User: The target is an Asp23/Gls24 family envelope stress response protein from Mycoplasmatota: MNWINVSYNSNQTYIVQESALLNAIELVISSAKNVIKSSVPKLEIDPDHSNLNILIEIKLKNITKEHDPYSIVKDLTFDIEESVRALIDKKPKNVQVILLDIY

The starting binder is a nanobody: DVQLVESGGGLVQPGGSLRLSCAASGFDKHIKYMGWFRQAPGKEREFIGAISLLIGRIYYADSEQGRFTISRDNSKNTLYLQMNSLRPEDTAVYYCAKGFSSYDGFRRAERYDYWGQGTLVTVSS

Backbone model:
């Protein structure tokens, strides 16, 4: 099981397990309106355990012409970044969202 | 059936303070933010600040000058806006709102789905 080391002053650390990050990200996705998760989020934790890249695959549902898919993806990205920051005290290096379909 | 009720408005002299309350009821699992807005006569609704309901982080308008403070009670059903050092230009109807948008959307009134009726604050000598 992979992990992130978090330093919060010069001589103290705590560990965030990959499963905790995954659960936080999945909660954000499941709470998002008009979004369907198409796969388990992929977390790529750095070899030095300092940060991560995040890849998610989604579909959008019940979208009208007045909805802006770009805004939905931006909201989702922001919420994922904030949820990760709450755990590791920094933004993830990257959040990639693959939009597979809109229906 | 999310309901929002603001209270605490009234007449106050310049330099005074007021604390506004927003009592929230009902549930919508997609609601992520709760915010304060105000609308002066003849103007559009202006963002004051918002709190993330998931993580509890508070965001203020870029124009905020440190006179207003957002907080929640222990039950998390009531949102407060503490306004200090009030000026005549703070005269407005103050609204609380709930919405699901997060990026720059929590700063924009059109991204909020639920609104209270508003409470009038008048700052006048």
């Amino acid at each position: 099981m992979n992990w992130i080391n978090v330093s919060y002053n010069s001589n103290q650390t705590y560990i965030v397990q990959e499963s905790a990050l995954l659960n936080a990200i999945e909660l954000v996705i499941s709470s998002a309106k008009n979004v369907i998760k198409s796969s388990v989020p992929k977390l790529e934790i750095d070899p030095d355990h300092s940060n991560l890249n995040i890849l998610i695959e989604i579909k959008l549902k019940n979208i009208t012409k007045e909805h802006d898919p770009y805004s939905i993806v931006k909201d989702l990205t922001f919420d994922i970044e904030e949820s990760v920051r709450a755990l590791i005290d920094k933004k993830p290096k990257n959040v990639q969202v693959i939009l597979l379909d809109i229906y | 059936d999310v309901q929002l009720v603001e209270s605490g408005g009234g007449l106050v002299q310049p330099g005074g303070s007021l604390r506004l309350s927003c009592a929230a009821s009902g549930f919508d699992k997609h609601i992520k933010y709760m915010g304060w807005f105000r609308q002066a006569p003849g103007k559009e609704r202006e963002f004051i600040g918002a709190i993330s309901l998931l993580i509890g982080r508070i965001y203020y308008a870029d124009s905020e000058q440190g006179r207003f403070t957002i907080s929640r009670d222990n039950s998390k059903n009531t949102l407060y806006l503490q306004m200090n050092s009030l000026r005549p230009e703070d005269t407005a109807v103050y609204y609380c709102a709930k919405g699901f948008s997060s990026y720059d959307g929590f700063r924009r009134a059109e991204r909020y789905d639920y609104w209270g009726q508003g409470t009038l604050v008048t700052v006048s000598s």

How does it sit on the target?

Model: It lies across a mostly helical patch. With each chain numbered sequentially, CDR1 places H30 by target S31 and K33, and pairs K32 with target D79. In CDR2, L54 touches target L27, while I55, R57 and Y59 surround target E82. In CDR3, S101, S102, Y103 and F106 gather around target D75 and F78. These structures and all the binding outcomes are computed predictions, not measurements.

User: Is binding lower or higher after Y103P in the binder?

Model: Lower, by prediction. The tyrosine rests against target K74, D75 and F78, and its backbone hydrogen-bonds to D75. Proline lacks both the aromatic ring and the backbone NH, which may be why this mutant has no reliable placement.

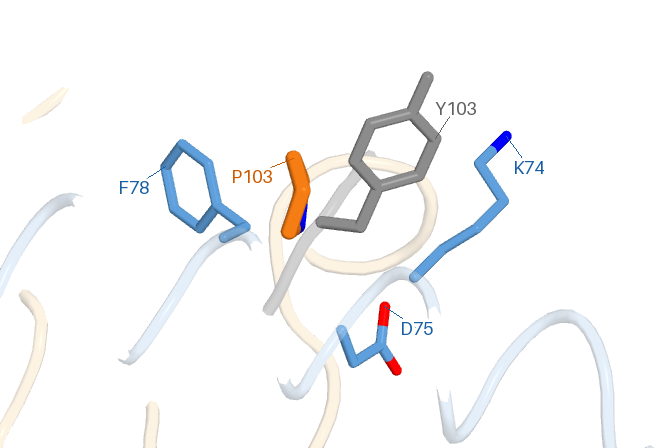
Y103P beside target K74, D75 and F78, with the old side chain gray, the new one orange and target residues blue. The close-ups each come from a single predicted structure, whose polar contacts are dashed; the text counts only contacts that most of the models share.

User: Would F100Y tighten or loosen the grip?

Model: It should tighten it, so this mutant becomes the parent sequence for further mutations. The added hydroxyl makes this CDR3 ring more polar. It now only grazes target K33, and binder K32 loses its packing against target D79, so the contacts do not explain the gain.

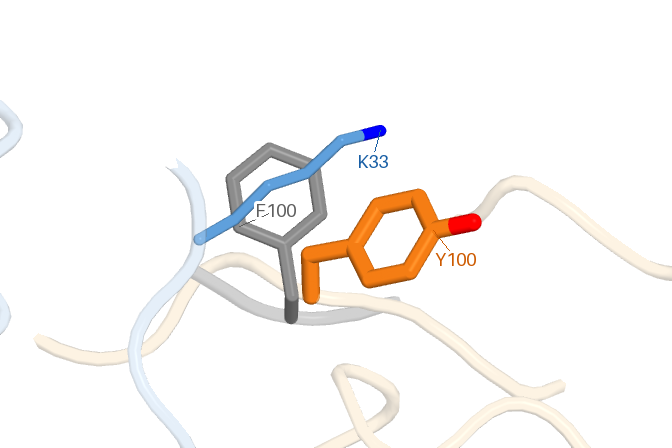
F100Y beside target K33.

User: Does L54V favour or disfavour binding?

Model: It is predicted to disfavour binding strongly. In the parent sequence, the leucine lies against target L27 and V28. The mutant finds no settled pose, perhaps because valine is too short to reach that hydrophobic pair.

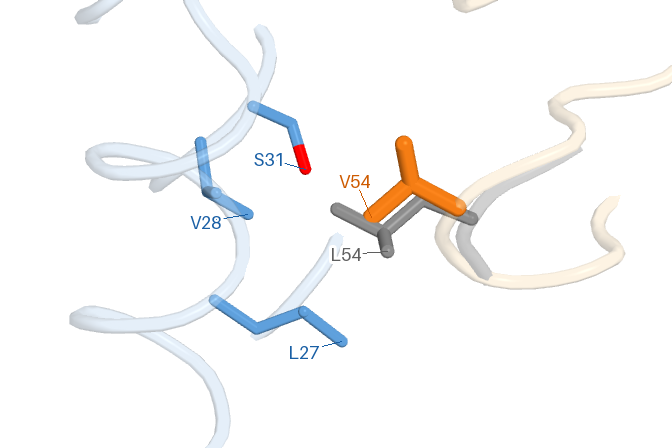
L54V with target L27, V28 and S31.

User: Does S102Y impair binding?

Model: Yes, predicted binding is impaired. The serine hydrogen-bonds to target D79 and the backbone of D75. A bulky ring probably cannot fit so close, and the mutant's placement is uncertain.

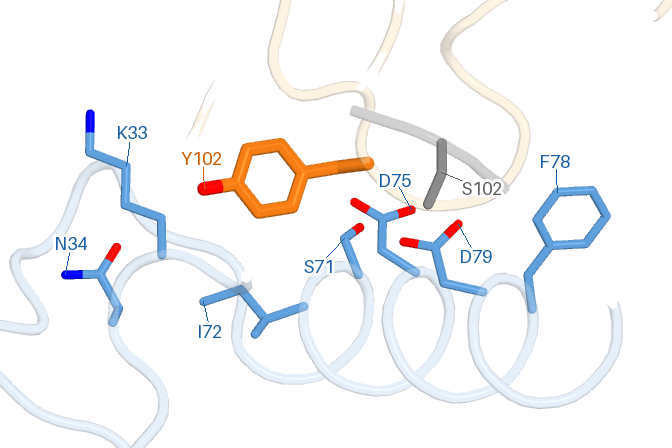
S102Y laid onto the earlier pose, near target D75, F78 and D79.

User: What would you anticipate from F106Y?

Model: Essentially no change in predicted binding, so F106 stays. Either ring rests on target F78. Binder S102 gains a backbone hydrogen bond to target D75, without evident benefit.

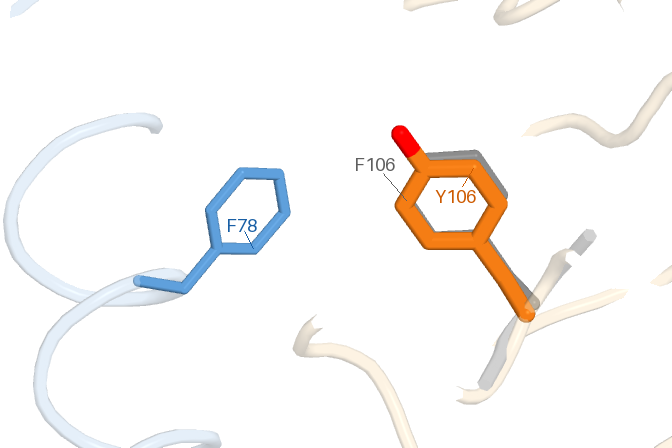
F106Y beside target F78.

User: How does S102D stack up against the parent sequence?

Model: Far behind it in the predictions, with no dependable pose. A negative charge replaces the hydroxyl that bonds to target D75 and D79, and those two acids likely repel it.

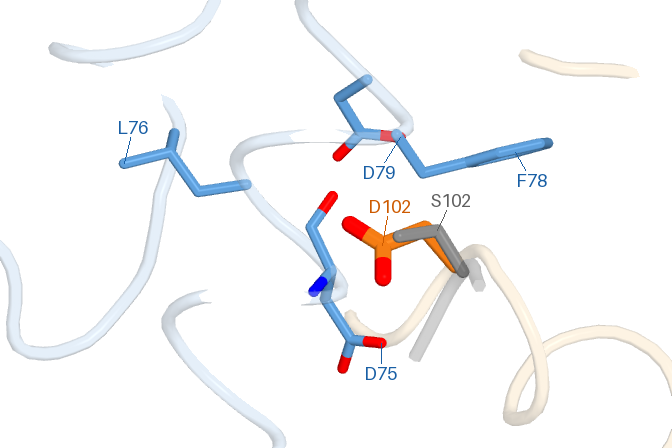
S102D with target D75, L76, F78 and D79.

User: Is binding lower or higher after Y100W?

Model: Neither; it is predicted to be about the same, and Y100 stays. Where tyrosine only brushes target K33, the larger ring lies against K33 and H67, and binder D113 gains a salt bridge to K33. Binder L54 and R57 lose packing against target V28 and R85 respectively, which may offset this.

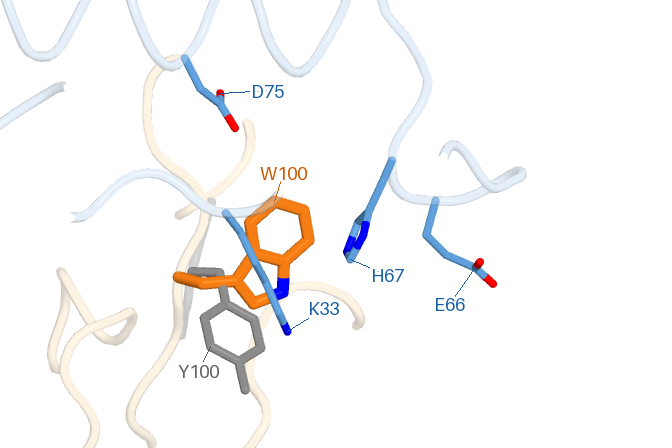
Y100W with target K33, E66, H67 and D75.

User: Would I55E tighten or loosen the grip?

Model: It is expected to loosen it greatly. The isoleucine sits against target E82 and S83, so glutamate would put one acid beside another. Repulsion could explain why no convincing pose emerges.

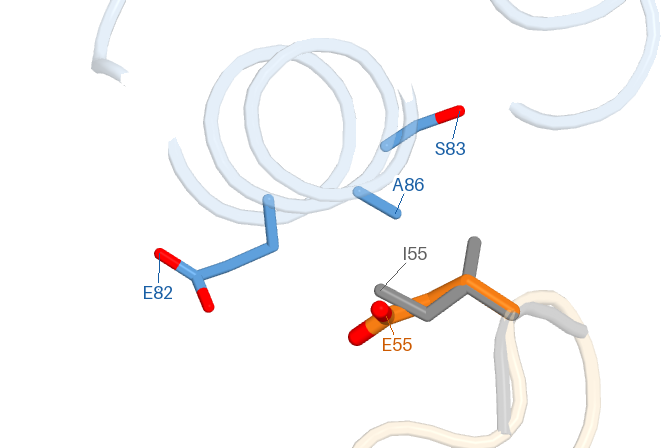
I55E laid onto the earlier pose, near target E82, S83 and A86.

User: Does L54G favour or disfavour binding?

Model: It disfavours predicted binding and leaves the pose unresolved. Glycine offers target L27 and V28 no side chain, again suggesting that leucine's reach matters. The contacts do not show why valine fares even worse.

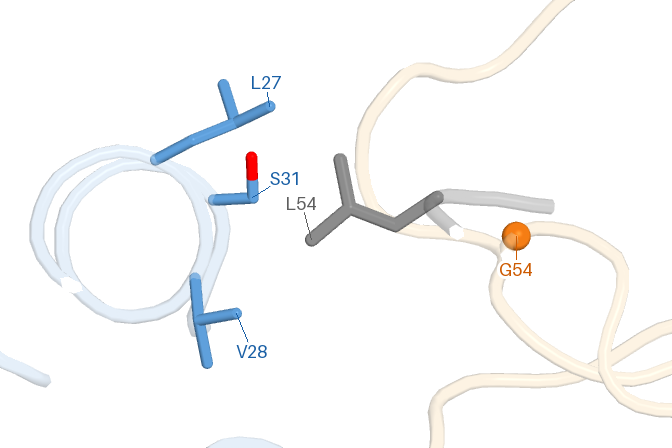
L54G with target L27, V28 and S31.

User: Does S101T impair binding?

Model: Yes, as modelled. The serine hydrogen-bonds to target D75. Threonine keeps a hydroxyl, yet the mutant cannot be placed reliably; its extra methyl may crowd the site or shift the loop.

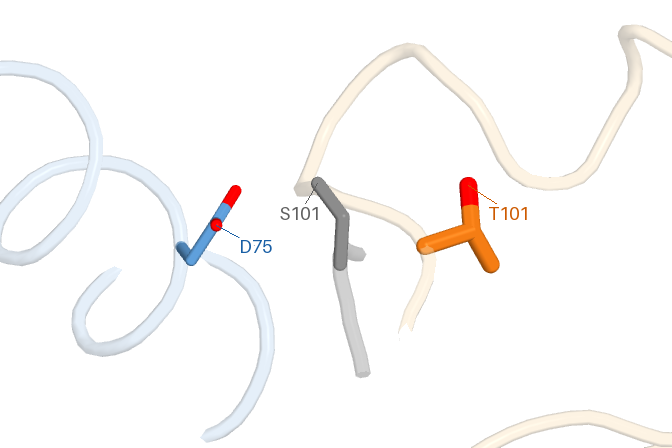
S101T beside target D75.

User: What would you anticipate from F106R?

Model: A steep decline in predicted binding, with no clear pose. Phenylalanine and tyrosine both lie against target F78, and a flexible, charged chain seems a poor substitute for that contact between rings.

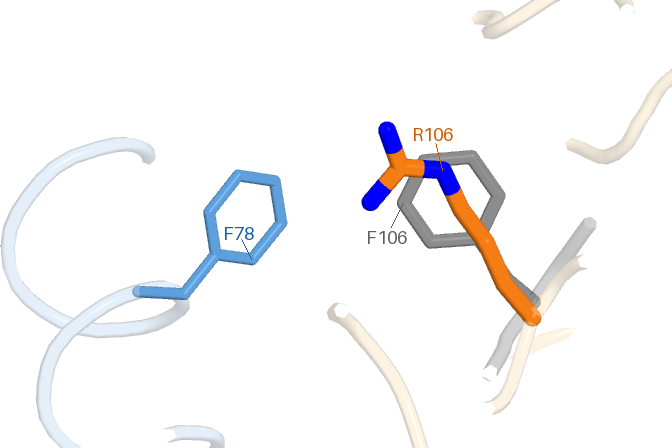
F106R beside target F78.

User: How does Y100R compare with the parent sequence?

Model: It is predicted to fall far behind. The tyrosine only skims target K33, but arginine would bring a positive charge near that lysine. Repulsion or loss of the ring may account for the uncertain placement.

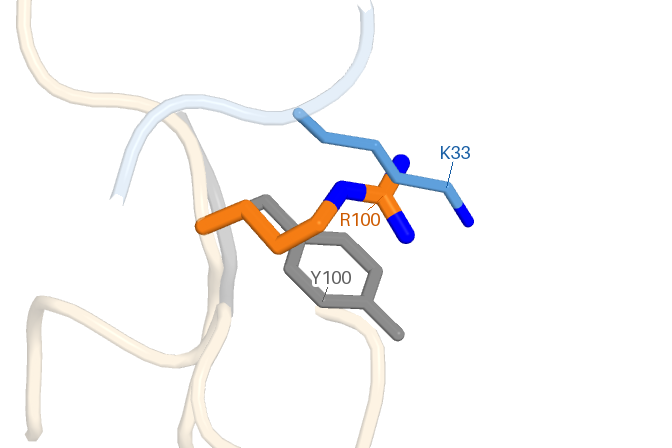
Y100R beside target K33.

User: Is binding lower or higher after H30Y?

Model: Higher, by prediction, so H30Y joins F100Y in the parent sequence. Histidine touches target K33 and hydrogen-bonds to the backbone of S31. Tyrosine gives up that bond but spreads over target S31, A32 and K33, while binder S102 gains packing and a backbone hydrogen bond with target D75. The broader contact plausibly outweighs the lost bond.

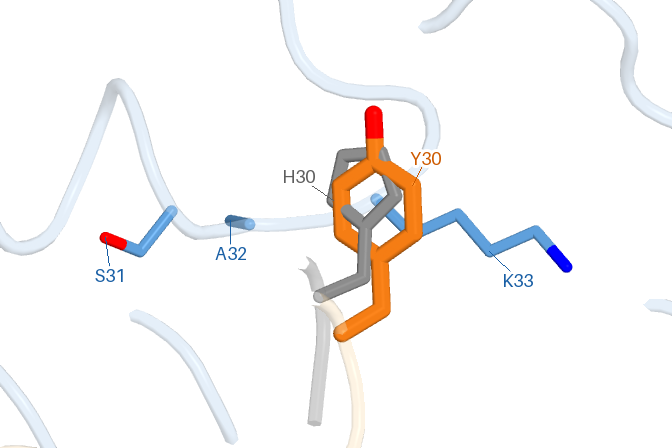
H30Y with target S31, A32 and K33.

User: Would K32R tighten or loosen the grip?

Model: The prediction is a looser grip. Arginine keeps the salt bridge to target D79 and adds packing and a hydrogen bond at target S31. However, binder S102 loses the bond from its backbone to target D75, so the larger group may disturb CDR3.

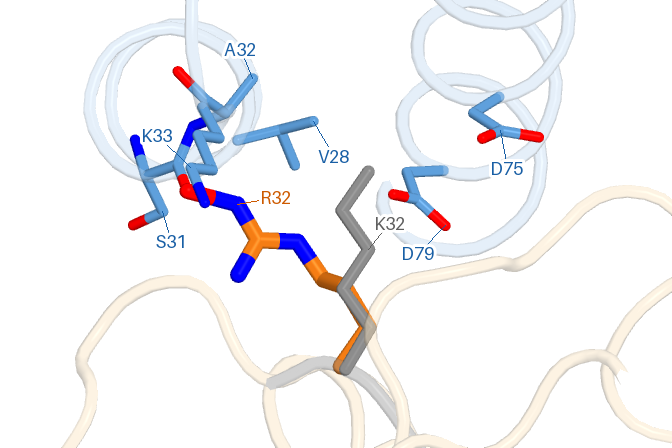
K32R near target S31, D75 and D79.

User: Does S102W favour or disfavour binding?

Model: It strongly disfavours modelled binding. Serine nestles against target D75 and F78 and hydrogen-bonds to D75 and D79. Tryptophan keeps only its backbone bond to D75 and reaches target H67 instead. Although binder S101 picks up a bond to target D79, binder Y103 leaves target F78, suggesting that the bulk displaces the loop.

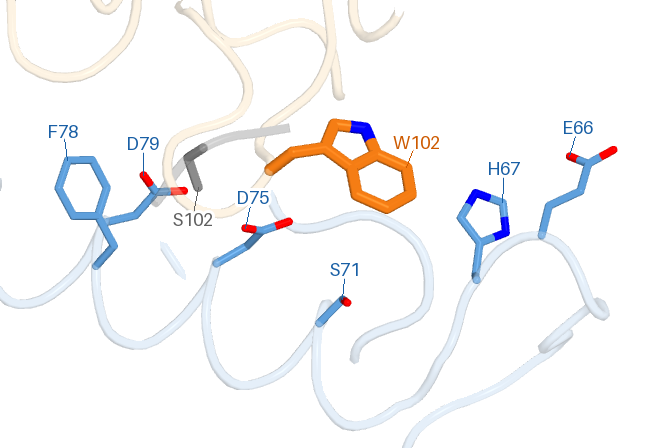
S102W near target H67, D75, F78 and D79.

User: Does Y112I impair binding?

Model: Yes, severely, according to the prediction. This CDR3 tyrosine has no consistent target contact, yet the mutant lacks a trustworthy pose. The contacts offer no explanation, though the ring might support the loop's shape.

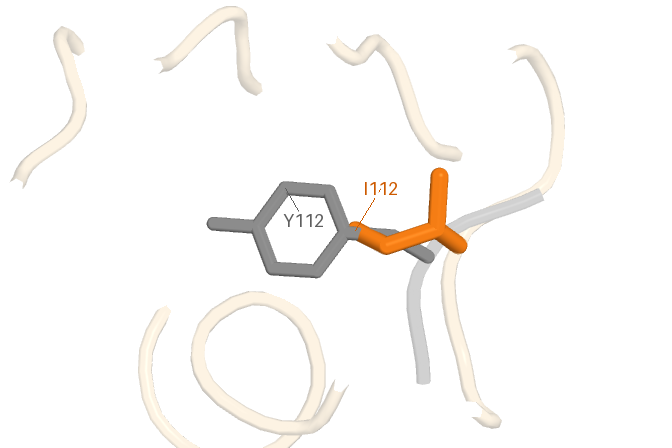
Y112I, with no target residue close enough to draw.

User: What would you anticipate from S102Y now that the parent sequence carries H30Y?

Model: Again a decline in predicted binding. The serine's hydrogen bonds to target D75 and D79 give way to glancing contact with target S71 and D75. As with tryptophan, binder Y103 loses target F78, consistent with too little room for a ring.

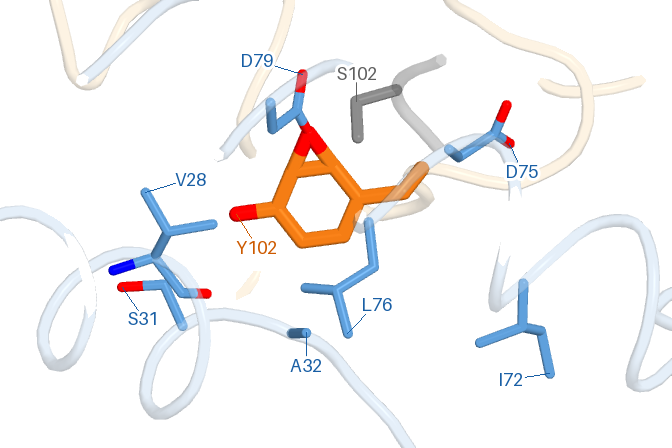
S102Y, with the old binder laid onto the new pose, near target I72, D75, L76 and D79.

User: How does R57L stack up against the parent sequence?

Model: Ahead of it in predicted binding, so the mutation is kept. Arginine forms a salt bridge with target E82 but also presses against the positive target R85. Leucine instead rests on target E82 and A86, and binder I55 gains contact with target D79. Relief from repulsion and the new packing probably outweigh the lost bridge.

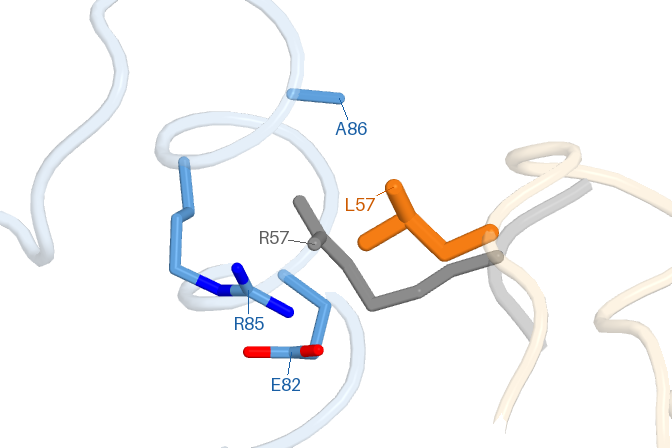
R57L with target E82, R85 and A86.

User: Which design comes out best overall?

Model: H30Y+R57L+F100Y, which is predicted to bind far better than the starting design, with moderate confidence in its modelled interface.

Its sequence is: DVQLVESGGGLVQPGGSLRLSCAASGFDKYIKYMGWFRQAPGKEREFIGAISLLIGLIYYADSEQGRFTISRDNSKNTLYLQMNSLRPEDTAVYYCAKGYSSYDGFRRAERYDYWGQGTLVTVSS

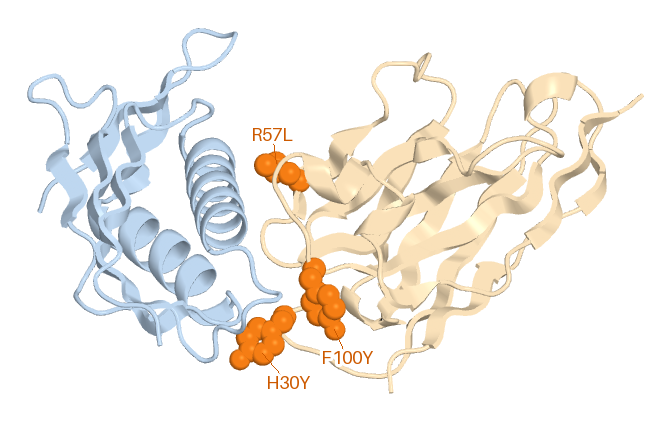
The whole final complex, with the target pale blue, the binder pale orange and the side chains of H30Y+R57L+F100Y as orange spheres.

User: What does this target want from a binder?

Model: Around target D75 and D79, the predictions favour small hydroxyl side chains at binder 101 and 102, and lysine at 32. Target F78 is best met by aromatic rings: binder Y103, and phenylalanine or tyrosine at 106. In CDR2 they favour aliphatic side chains, with L54 reaching target L27 and V28, and I55 and L57 lying by target E82, to which binder Y59 hydrogen-bonds. Near target K33, they prefer tyrosine at binder 30 and tyrosine or tryptophan at 100.

On the binder, they argue against added bulk at 101 or 102, a shorter side chain at 54, proline at 103, and arginine at 32 or 106. Like charges facing each other also fare poorly, whether acids at 55 and 102 or arginine at 57 and 100. They favour keeping Y112 too, even though it makes no steady contact with the target.